# Reading a Nanobody Interface on a NifU Domain, One Substitution at a Time

One tyrosine stands out on this target. It is the only one in the chain, and it sits on a helical surface among greasy side chains, with positive charges close by. What does a binder need in order to hold on there?

The target is the NIF system FeS cluster assembly NifU C-terminal domain-containing protein; NifU proteins help build iron-sulfur clusters. The binder is a nanobody, which makes contact mostly through its three CDR loops. Structures and outcomes alike are computed, resting on how well a model rates each interface, and nothing here is measured.

Target sequence: MQDKVKDVLDKVRPYLVRDGGNVELVGIEGGTVKVKLVGACAGCPHSQMTLKNGIEKILKQEIPEVTEVVAV

Starting nanobody: QVQLQESGGGLVQAGGSLRLSCAASGRTSDLFAVGWFRQAPGKEREFVAAIDLLFGNTKYVDSVKGRFTISRDNSKNTVYLEMNSLKPEDTAVYYCGAIRHFYADEEIEENYDYWGQGTQVTVSS

Structure prediction before any mutation:
Amino acid sequence: MQDKVKDVLDKVRPYLVRDGGNVELVGIEGGTVKVKLVGACAGCPHSQMTLKNGIEKILKQEIPEVTEVVAV
Amino acid sequence: QVQLQESGGGLVQAGGSLRLSCAASGRTSDLFAVGWFRQAPGKEREFVAAIDLLFGNTKYVDSVKGRFTISRDNSKNTVYLEMNSLKPEDTAVYYCGAIRHFYADEEIEENYDYWGQGTQVTVSS
């Protein structure tokens, strides 16, 4: 699962970098993927949209074992 | 700085088929998804179908499921809408649009950053 998560994050990373941000994989516990939002993505009003409507949505679509994505 | 151009519209009899094309030019690496909307006279523009350009995931409005297929050509920056079993109620101007942000809902017209000029589809009974 970790390799698949890294693959998906790598594919979406250019869109985050374009907007001045990034994402780091921190860990995986069961179906929970822990990420760190970096740069412009961190602490802004759009960070929850990026996390839930973007990263979480795509990870769940591409990796059925993923149940949630949380920011740490 | 992206331009979208639709093509493939026309007049067709009910039960017939058309394939629409949406050709993207300019900074196309900025795009996450392409969608098709349609607008009949006197109506609001409505969502038809969308495809994301990264994973190929598709969405369709219920009224076209099983009849329309959206697809892409990765090498040519072109998205297609194959329309089969056409009905008179499919008559509309069809617009392609494009979304830059991967967190945007493809069904929401206001989330689209770029639009084409539209192509007319007319289905005669």

Numbering simply counts along each chain, so it doesn't follow antibody schemes. The tyrosine is the target's Y15. Around it lie the target's V8, V12, L16, I55 and I58, with K11, R18 and K57 adding positive charge and E62 negative charge. The starting nanobody is the first parent sequence. Each round changes the current parent, and a variant replaces it only if it is predicted to bind better.

## 1. F102T

Problem: F102, in the binder's CDR3, packs against the target's Y15, L16, G54, I55 and I58. True or false: F102T would cost the binder some of its binding to the target.

Solution: True, and the predicted loss is large. The parent sequence stays. The model finds no reliable placement for T102, so its new contacts can't be read. A likely reason is that threonine is too small and too polar to replace a phenylalanine among so many greasy neighbors.

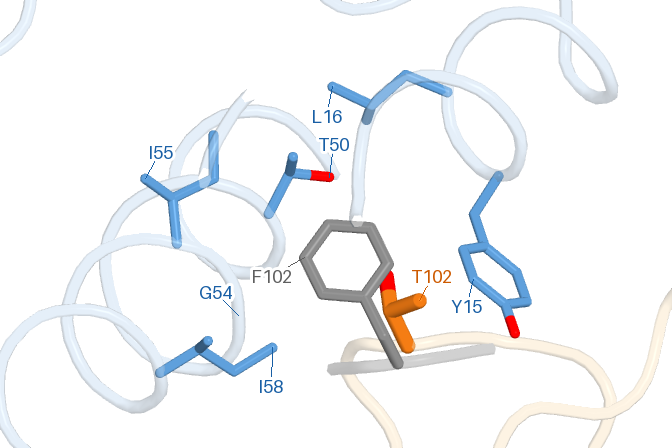
F102T, with the old side chain in gray, the new one in orange and the target's Y15, L16, T50, G54, I55 and I58 in blue, the variant laid onto the earlier design's pose. Dashes in these pictures mark polar contacts in a single prediction; the text goes by what most predictions agree on, which may be fewer bonds.

## 2. L31A + R100L + N111E

Problem: L31 in CDR1 makes a backbone hydrogen bond to the target's Y15. R100 in CDR3 makes one to the target's R18 and also packs on it, although the two carry like charges. N111, also in CDR3, has no steady contact. Is binding to the target enhanced by the L31A + R100L + N111E variant?

Solution: No, it is predicted to be diminished, and the parent sequence stays. A31 keeps only a slight touch on Y15. L100 keeps the backbone hydrogen bond but not the packing, and E111 still has no steady contact. The binder's A104 gains a backbone hydrogen bond to the target's K57. Weaker contact at Y15 and R18 may explain the loss, but the three substitutions can't be separated here.

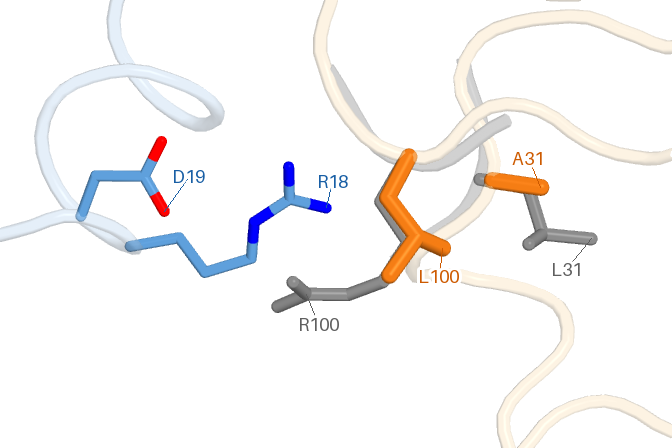
R100L and L31A beside the target's R18 and D19.

## 3. L54Y

Problem: L54, in CDR2, packs on the target's K11 and V12. In what direction, if any, would L54Y move binding to the target?

Solution: Downward, by a wide predicted margin. The parent sequence is unchanged. Y54 has no dependable modelled position, so there are no contacts to compare. Tyrosine is much bulkier than leucine, and there may be no room for it here.

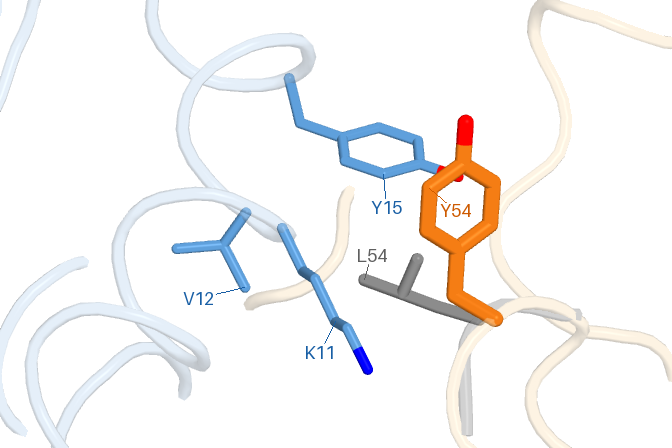
L54Y beside the target's K11, V12 and Y15.

## 4. F55S

Problem: Next door in CDR2, F55 packs on the target's K11, V12, I58 and E62. I'd welcome your opinion on whether F55S pushes the affinity of the binder up or down.

Solution: Down, the model predicts, and the parent sequence stays. S55 forms a hydrogen bond to the target's E62 but gives up the packing. Nearby, the binder's L54 picks up I58 while F32 lets it go, N57 swaps E62 for Q61, and Y103 loses T50. One hydrogen bond probably doesn't repay the loss of a large greasy surface.

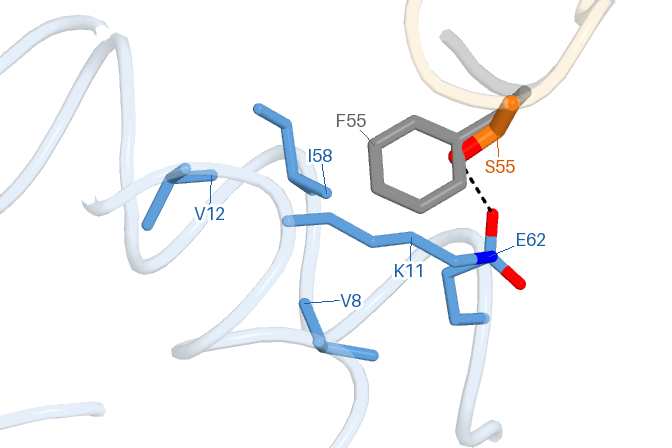
F55S beside the target's V8, K11, V12, I58 and E62.

## 5. N57K

Problem: N57, at the far end of CDR2, makes a hydrogen bond to the target's E62. True or false: N57K would cost the binder some of its binding to the target.

Solution: False; predicted binding is about the same. With no gain, the substitution is not carried forward. The binder's new lysine packs on the target's Q61, and no salt bridge to E62 appears despite the opposite charges. The new packing may roughly offset the lost hydrogen bond.

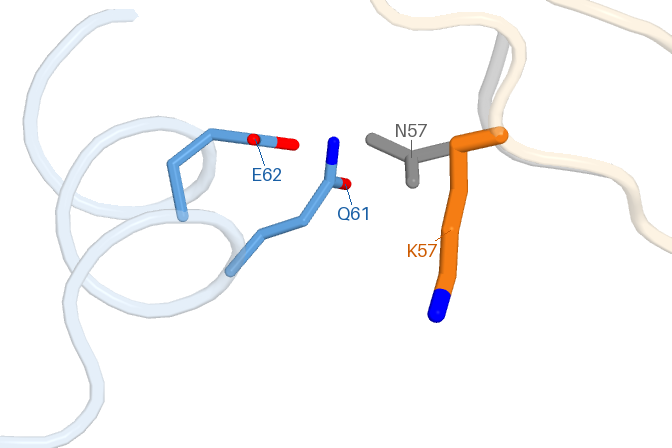
N57K beside the target's Q61 and E62.

## 6. L54T

Problem: Back to L54, still packed on the target's K11 and V12. Is binding to the target enhanced by the L54T variant?

Solution: Yes, the model predicts an improvement, and L54T becomes part of the parent sequence. T54 still packs on K11, loses V12, and gains a hydrogen bond to the target's Y15. The binder's F55 now reaches V8 as well. Threonine is compact and can hydrogen bond, which plausibly suits a spot beside a tyrosine.

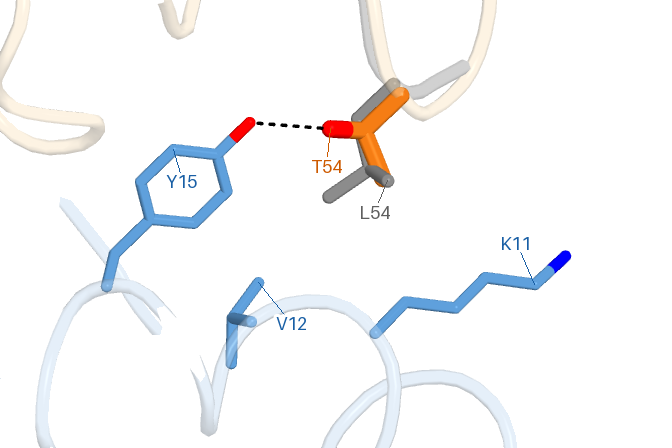
L54T beside the target's K11, V12 and Y15.

## 7. H101Y

Problem: In the new parent sequence, H101 in CDR3 only grazes the target's R18 and D19. In what direction, if any, would H101Y move binding to the target?

Solution: Upward, by prediction, so H101Y joins the parent sequence. Yet Y101 itself still only grazes R18 and D19. The changes are elsewhere: the binder's F102 and Y103 both gain packing on the target's L51, and F102 gains a backbone hydrogen bond to K57. Against that, Y103 loses N53 and the salt bridge from E106 to K57 disappears, as does the like-charge closeness of the binder's K59 to K57. The contacts don't show clearly why the balance is favorable.

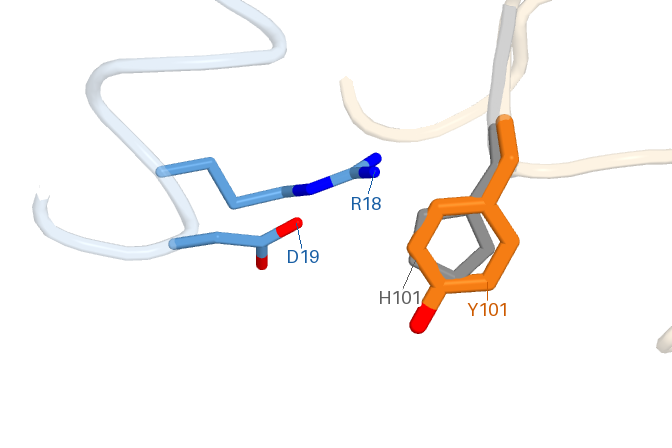
H101Y beside the target's R18 and D19.

## 8. D30N + T54G + F55Y

Problem: D30 in CDR1 makes a backbone hydrogen bond to the target's R18. T54 packs on K11 and hydrogen bonds to Y15, while F55 packs on V8, K11, V12, I58 and E62. I'd welcome your opinion on whether D30N + T54G + F55Y pushes the affinity of the binder up or down.

Solution: Down, and far down, according to the model. The parent sequence stays. None of the three new residues settles into a trustworthy position. Glycine has no side chain with which to replace threonine's contacts, which may contribute, but the round can't say which substitution matters most.

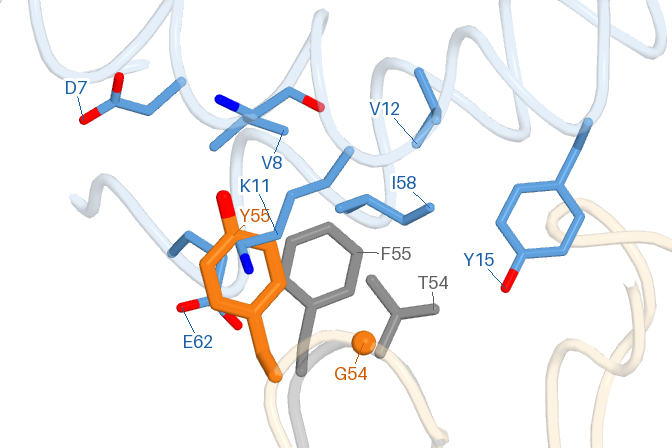
F55Y and T54G beside the target's D7, V8, K11, V12, Y15, I58 and E62.

## 9. D30W

Problem: Now D30 changes alone, starting from its backbone hydrogen bond to the target's R18. True or false: D30W would cost the binder some of its binding to the target.

Solution: True, some binding is predicted to be lost, and the parent sequence stays. W30 keeps the hydrogen bond, as a backbone contact can survive a change of side chain. What goes is the packing of the binder's R100 on R18, perhaps because the bulky tryptophan disturbs it.

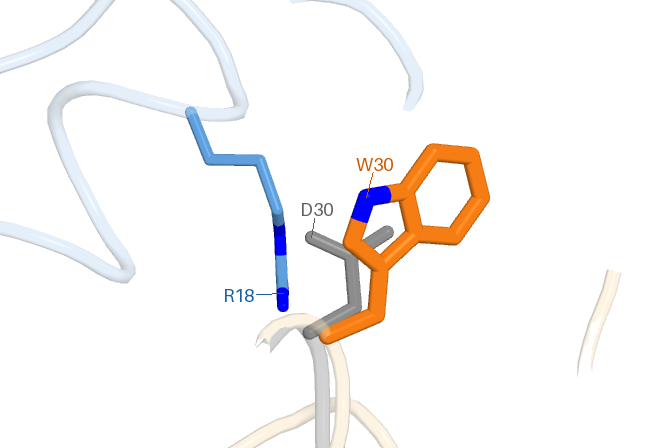
D30W beside the target's R18.

## 10. L31S + F32W + F55L

Problem: L31 makes its backbone hydrogen bond to the target's Y15, its CDR1 neighbor F32 packs on Y15 and I58, and F55 packs on V8, K11, V12, I58 and E62. Is binding to the target enhanced by the L31S + F32W + F55L variant?

Solution: No, it is predicted to be diminished, and the parent sequence stays. S31 keeps the hydrogen bond, and W32 even adds V12 to its packing. L55, however, holds only K11 and E62. The smaller, non-aromatic leucine may cover less of the greasy patch, though the round doesn't isolate it.

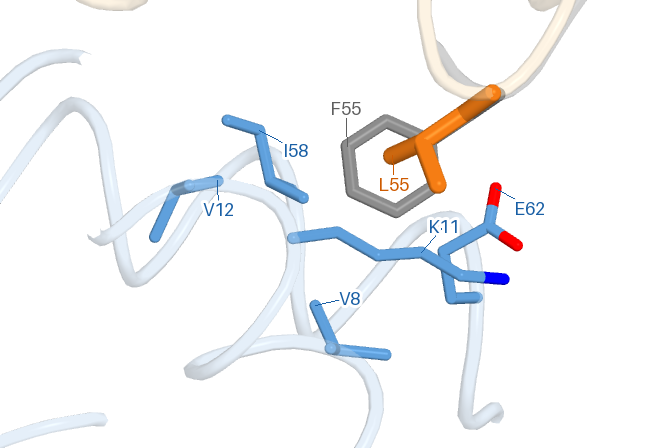
F55L beside the target's V8, K11, V12, I58 and E62.

## 11. T54W

Problem: T54 packs on the target's K11 and hydrogen bonds to Y15. In what direction, if any, would T54W move binding to the target?

Solution: Downward, with a large predicted loss. The parent sequence keeps T54. The model can't place W54 with any certainty. As with tyrosine in round 3, sheer bulk is the likely problem.

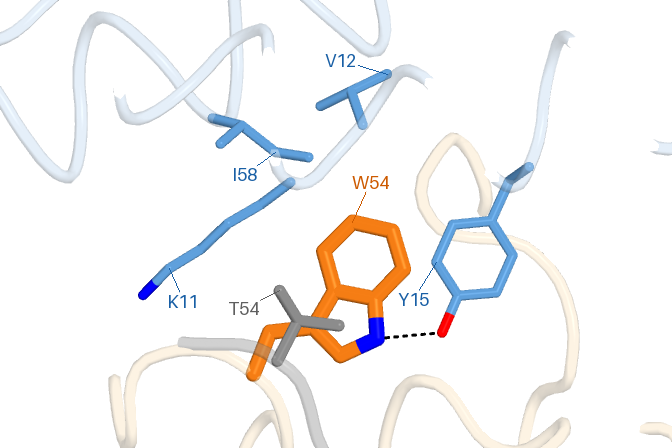
T54W beside the target's K11, V12, Y15 and I58.

## 12. F55R

Problem: F55 is packed on the target's V8, K11, V12, I58 and E62. I'd welcome your opinion on whether F55R pushes the affinity of the binder up or down.

Solution: Down, and the predicted drop is large, so the parent sequence stays. R55 has no position the model is sure of. E62 might have welcomed a positive charge, but arginine is probably a poor stand-in for a greasy aromatic ring among V8, V12 and I58.

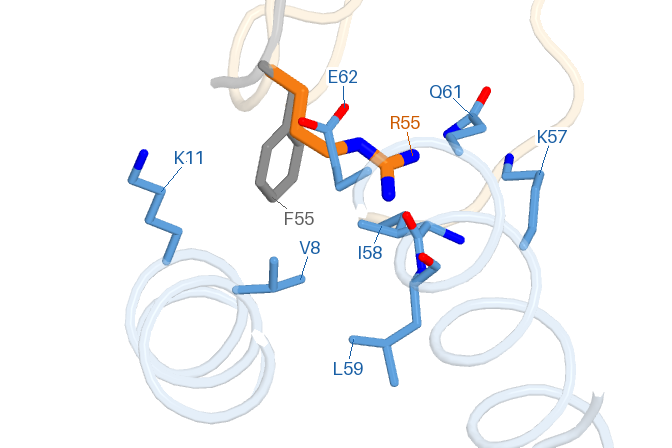
F55R beside the target's V8, K11, K57, I58, L59, Q61 and E62, the variant laid onto the earlier design's pose.

## 13. R100L

Problem: R100 makes a backbone hydrogen bond to the target's R18 and packs on it, like charge against like. True or false: R100L would cost the binder some of its binding to the target.

Solution: True, binding is predicted to weaken, and the parent sequence stays. L100 keeps the backbone hydrogen bond and sheds both the charge clash and the packing. Easing a repulsion might be expected to help, so the lost packing may matter more for this leucine.

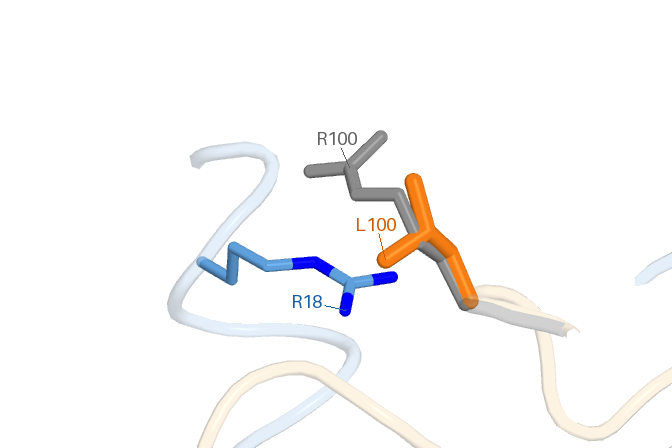
R100L beside the target's R18.

## 14. F32W + R100I + A104S

Problem: F32 packs on the target's Y15 and I58, R100 bonds to and packs on R18 as before, and A104 in CDR3 just brushes K57. Is binding to the target enhanced by the F32W + R100I + A104S variant?

Solution: Yes, it is predicted to be enhanced, and all three substitutions enter the parent sequence. W32 packs on the same two residues, I100 keeps only the backbone hydrogen bond, and S104 still just brushes K57. The backbone hydrogen bond from F102 to K57 is lost. The listed contacts don't explain the gain, and no single substitution can take the credit. Tryptophan's larger aromatic surface is one possible contributor.

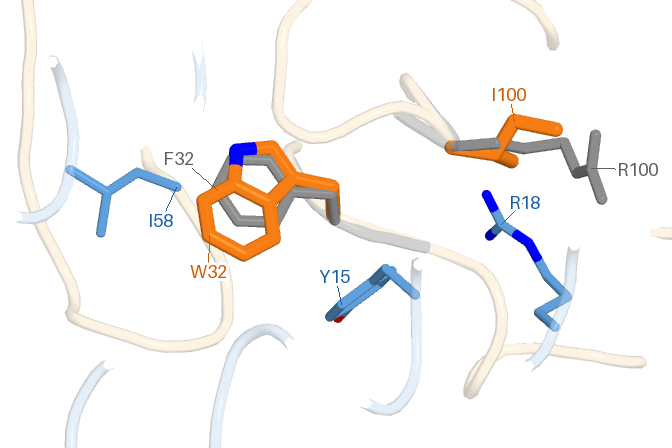
F32W and R100I beside the target's Y15, R18 and I58.

## 15. Y103D

Problem: Y103, in CDR3, packs on the target's T50 and L51. In what direction, if any, would Y103D move binding to the target?

Solution: Downward, with a large predicted loss, and the parent sequence stays. D103 forms a salt bridge with the target's K11, but the packing on T50 and L51 is gone. The new charge pair apparently doesn't make up for the missing aromatic ring.

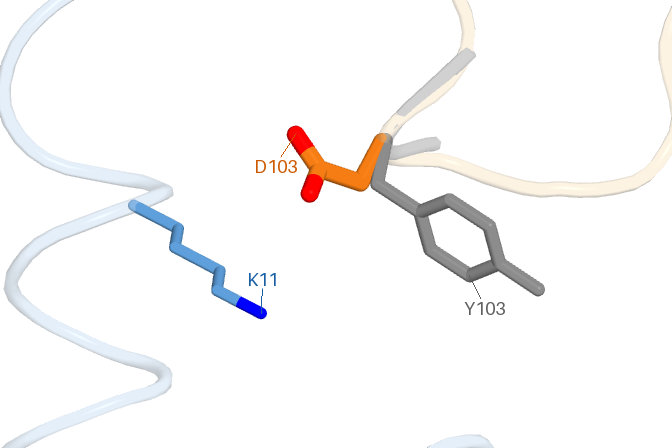
Y103D beside the target's K11, the old binder laid onto the new pose.

## 16. Y101T

Problem: Y101, brought in by round 7, lightly touches the target's R18 and D19. I'd welcome your opinion on whether Y101T pushes the affinity of the binder up or down.

Solution: Down, by prediction, and Y101 stays. T101 keeps only a faint touch on R18. Threonine is smaller and lacks the aromatic ring, which may matter even at this lightly touched position.

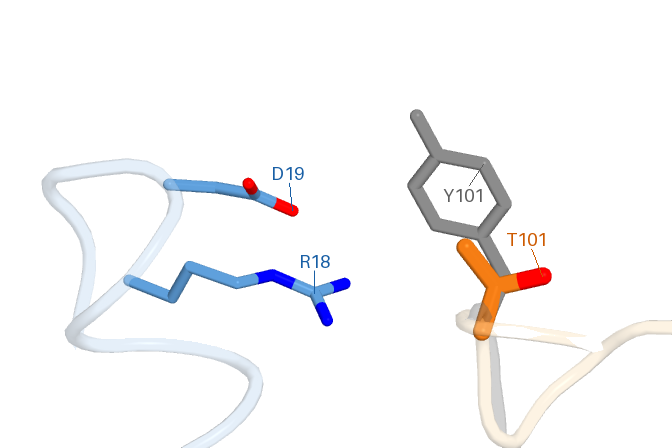
Y101T beside the target's R18 and D19.

## The design that comes out best

The best design is the parent sequence from round 14. It carries F32W, L54T, R100I, H101Y and A104S, and is predicted to bind far better than the starting nanobody.

Final sequence: QVQLQESGGGLVQAGGSLRLSCAASGRTSDLWAVGWFRQAPGKEREFVAAIDLTFGNTKYVDSVKGRFTISRDNSKNTVYLEMNSLKPEDTAVYYCGAIIYFYSDEEIEENYDYWGQGTQVTVSS

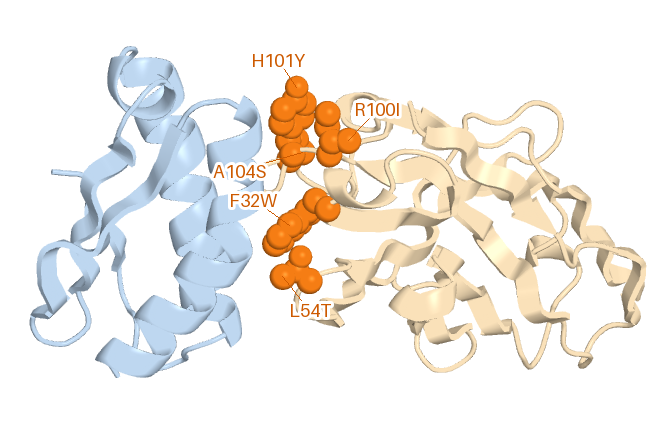
The whole final complex, with the target in pale blue, the binder in pale orange and the side chains that differ from the start as orange spheres.

## What this target wants from a binder

The predictions favor large greasy aromatics over the patch around the target's Y15 and I58. F102 is central, and threonine there is heavily penalized. F55 also matters: serine and arginine both lose when tried alone, and leucine and tyrosine appear only in losing groups. At position 103, tyrosine is favored over aspartate, even though aspartate finds a salt bridge. Position 32 accepts tryptophan in the best design, but its own share of the gain is unknown.

Position 54 wants something compact that can hydrogen bond. Threonine improves on leucine, while tyrosine and tryptophan are strongly disfavored.

Near the target's R18, the backbone hydrogen bonds from positions 30 and 100 often outlast a change of side chain, but keeping them doesn't guarantee good binding. Tryptophan at 30 loses. At 100, leucine loses alone, while isoleucine sits in a winning group, so the lesson there is unsettled. Position 101 favors tyrosine over histidine or threonine, for reasons the contacts leave unclear.

At the edge, N57 can become lysine with little predicted change. In the final model it hydrogen bonds to the target's Q61 and E62, while the binder's E106 forms a salt bridge with K57.

Above all, the predictions advise against giving up aromatic packing for a lone polar or charged contact, and against crowding position 54.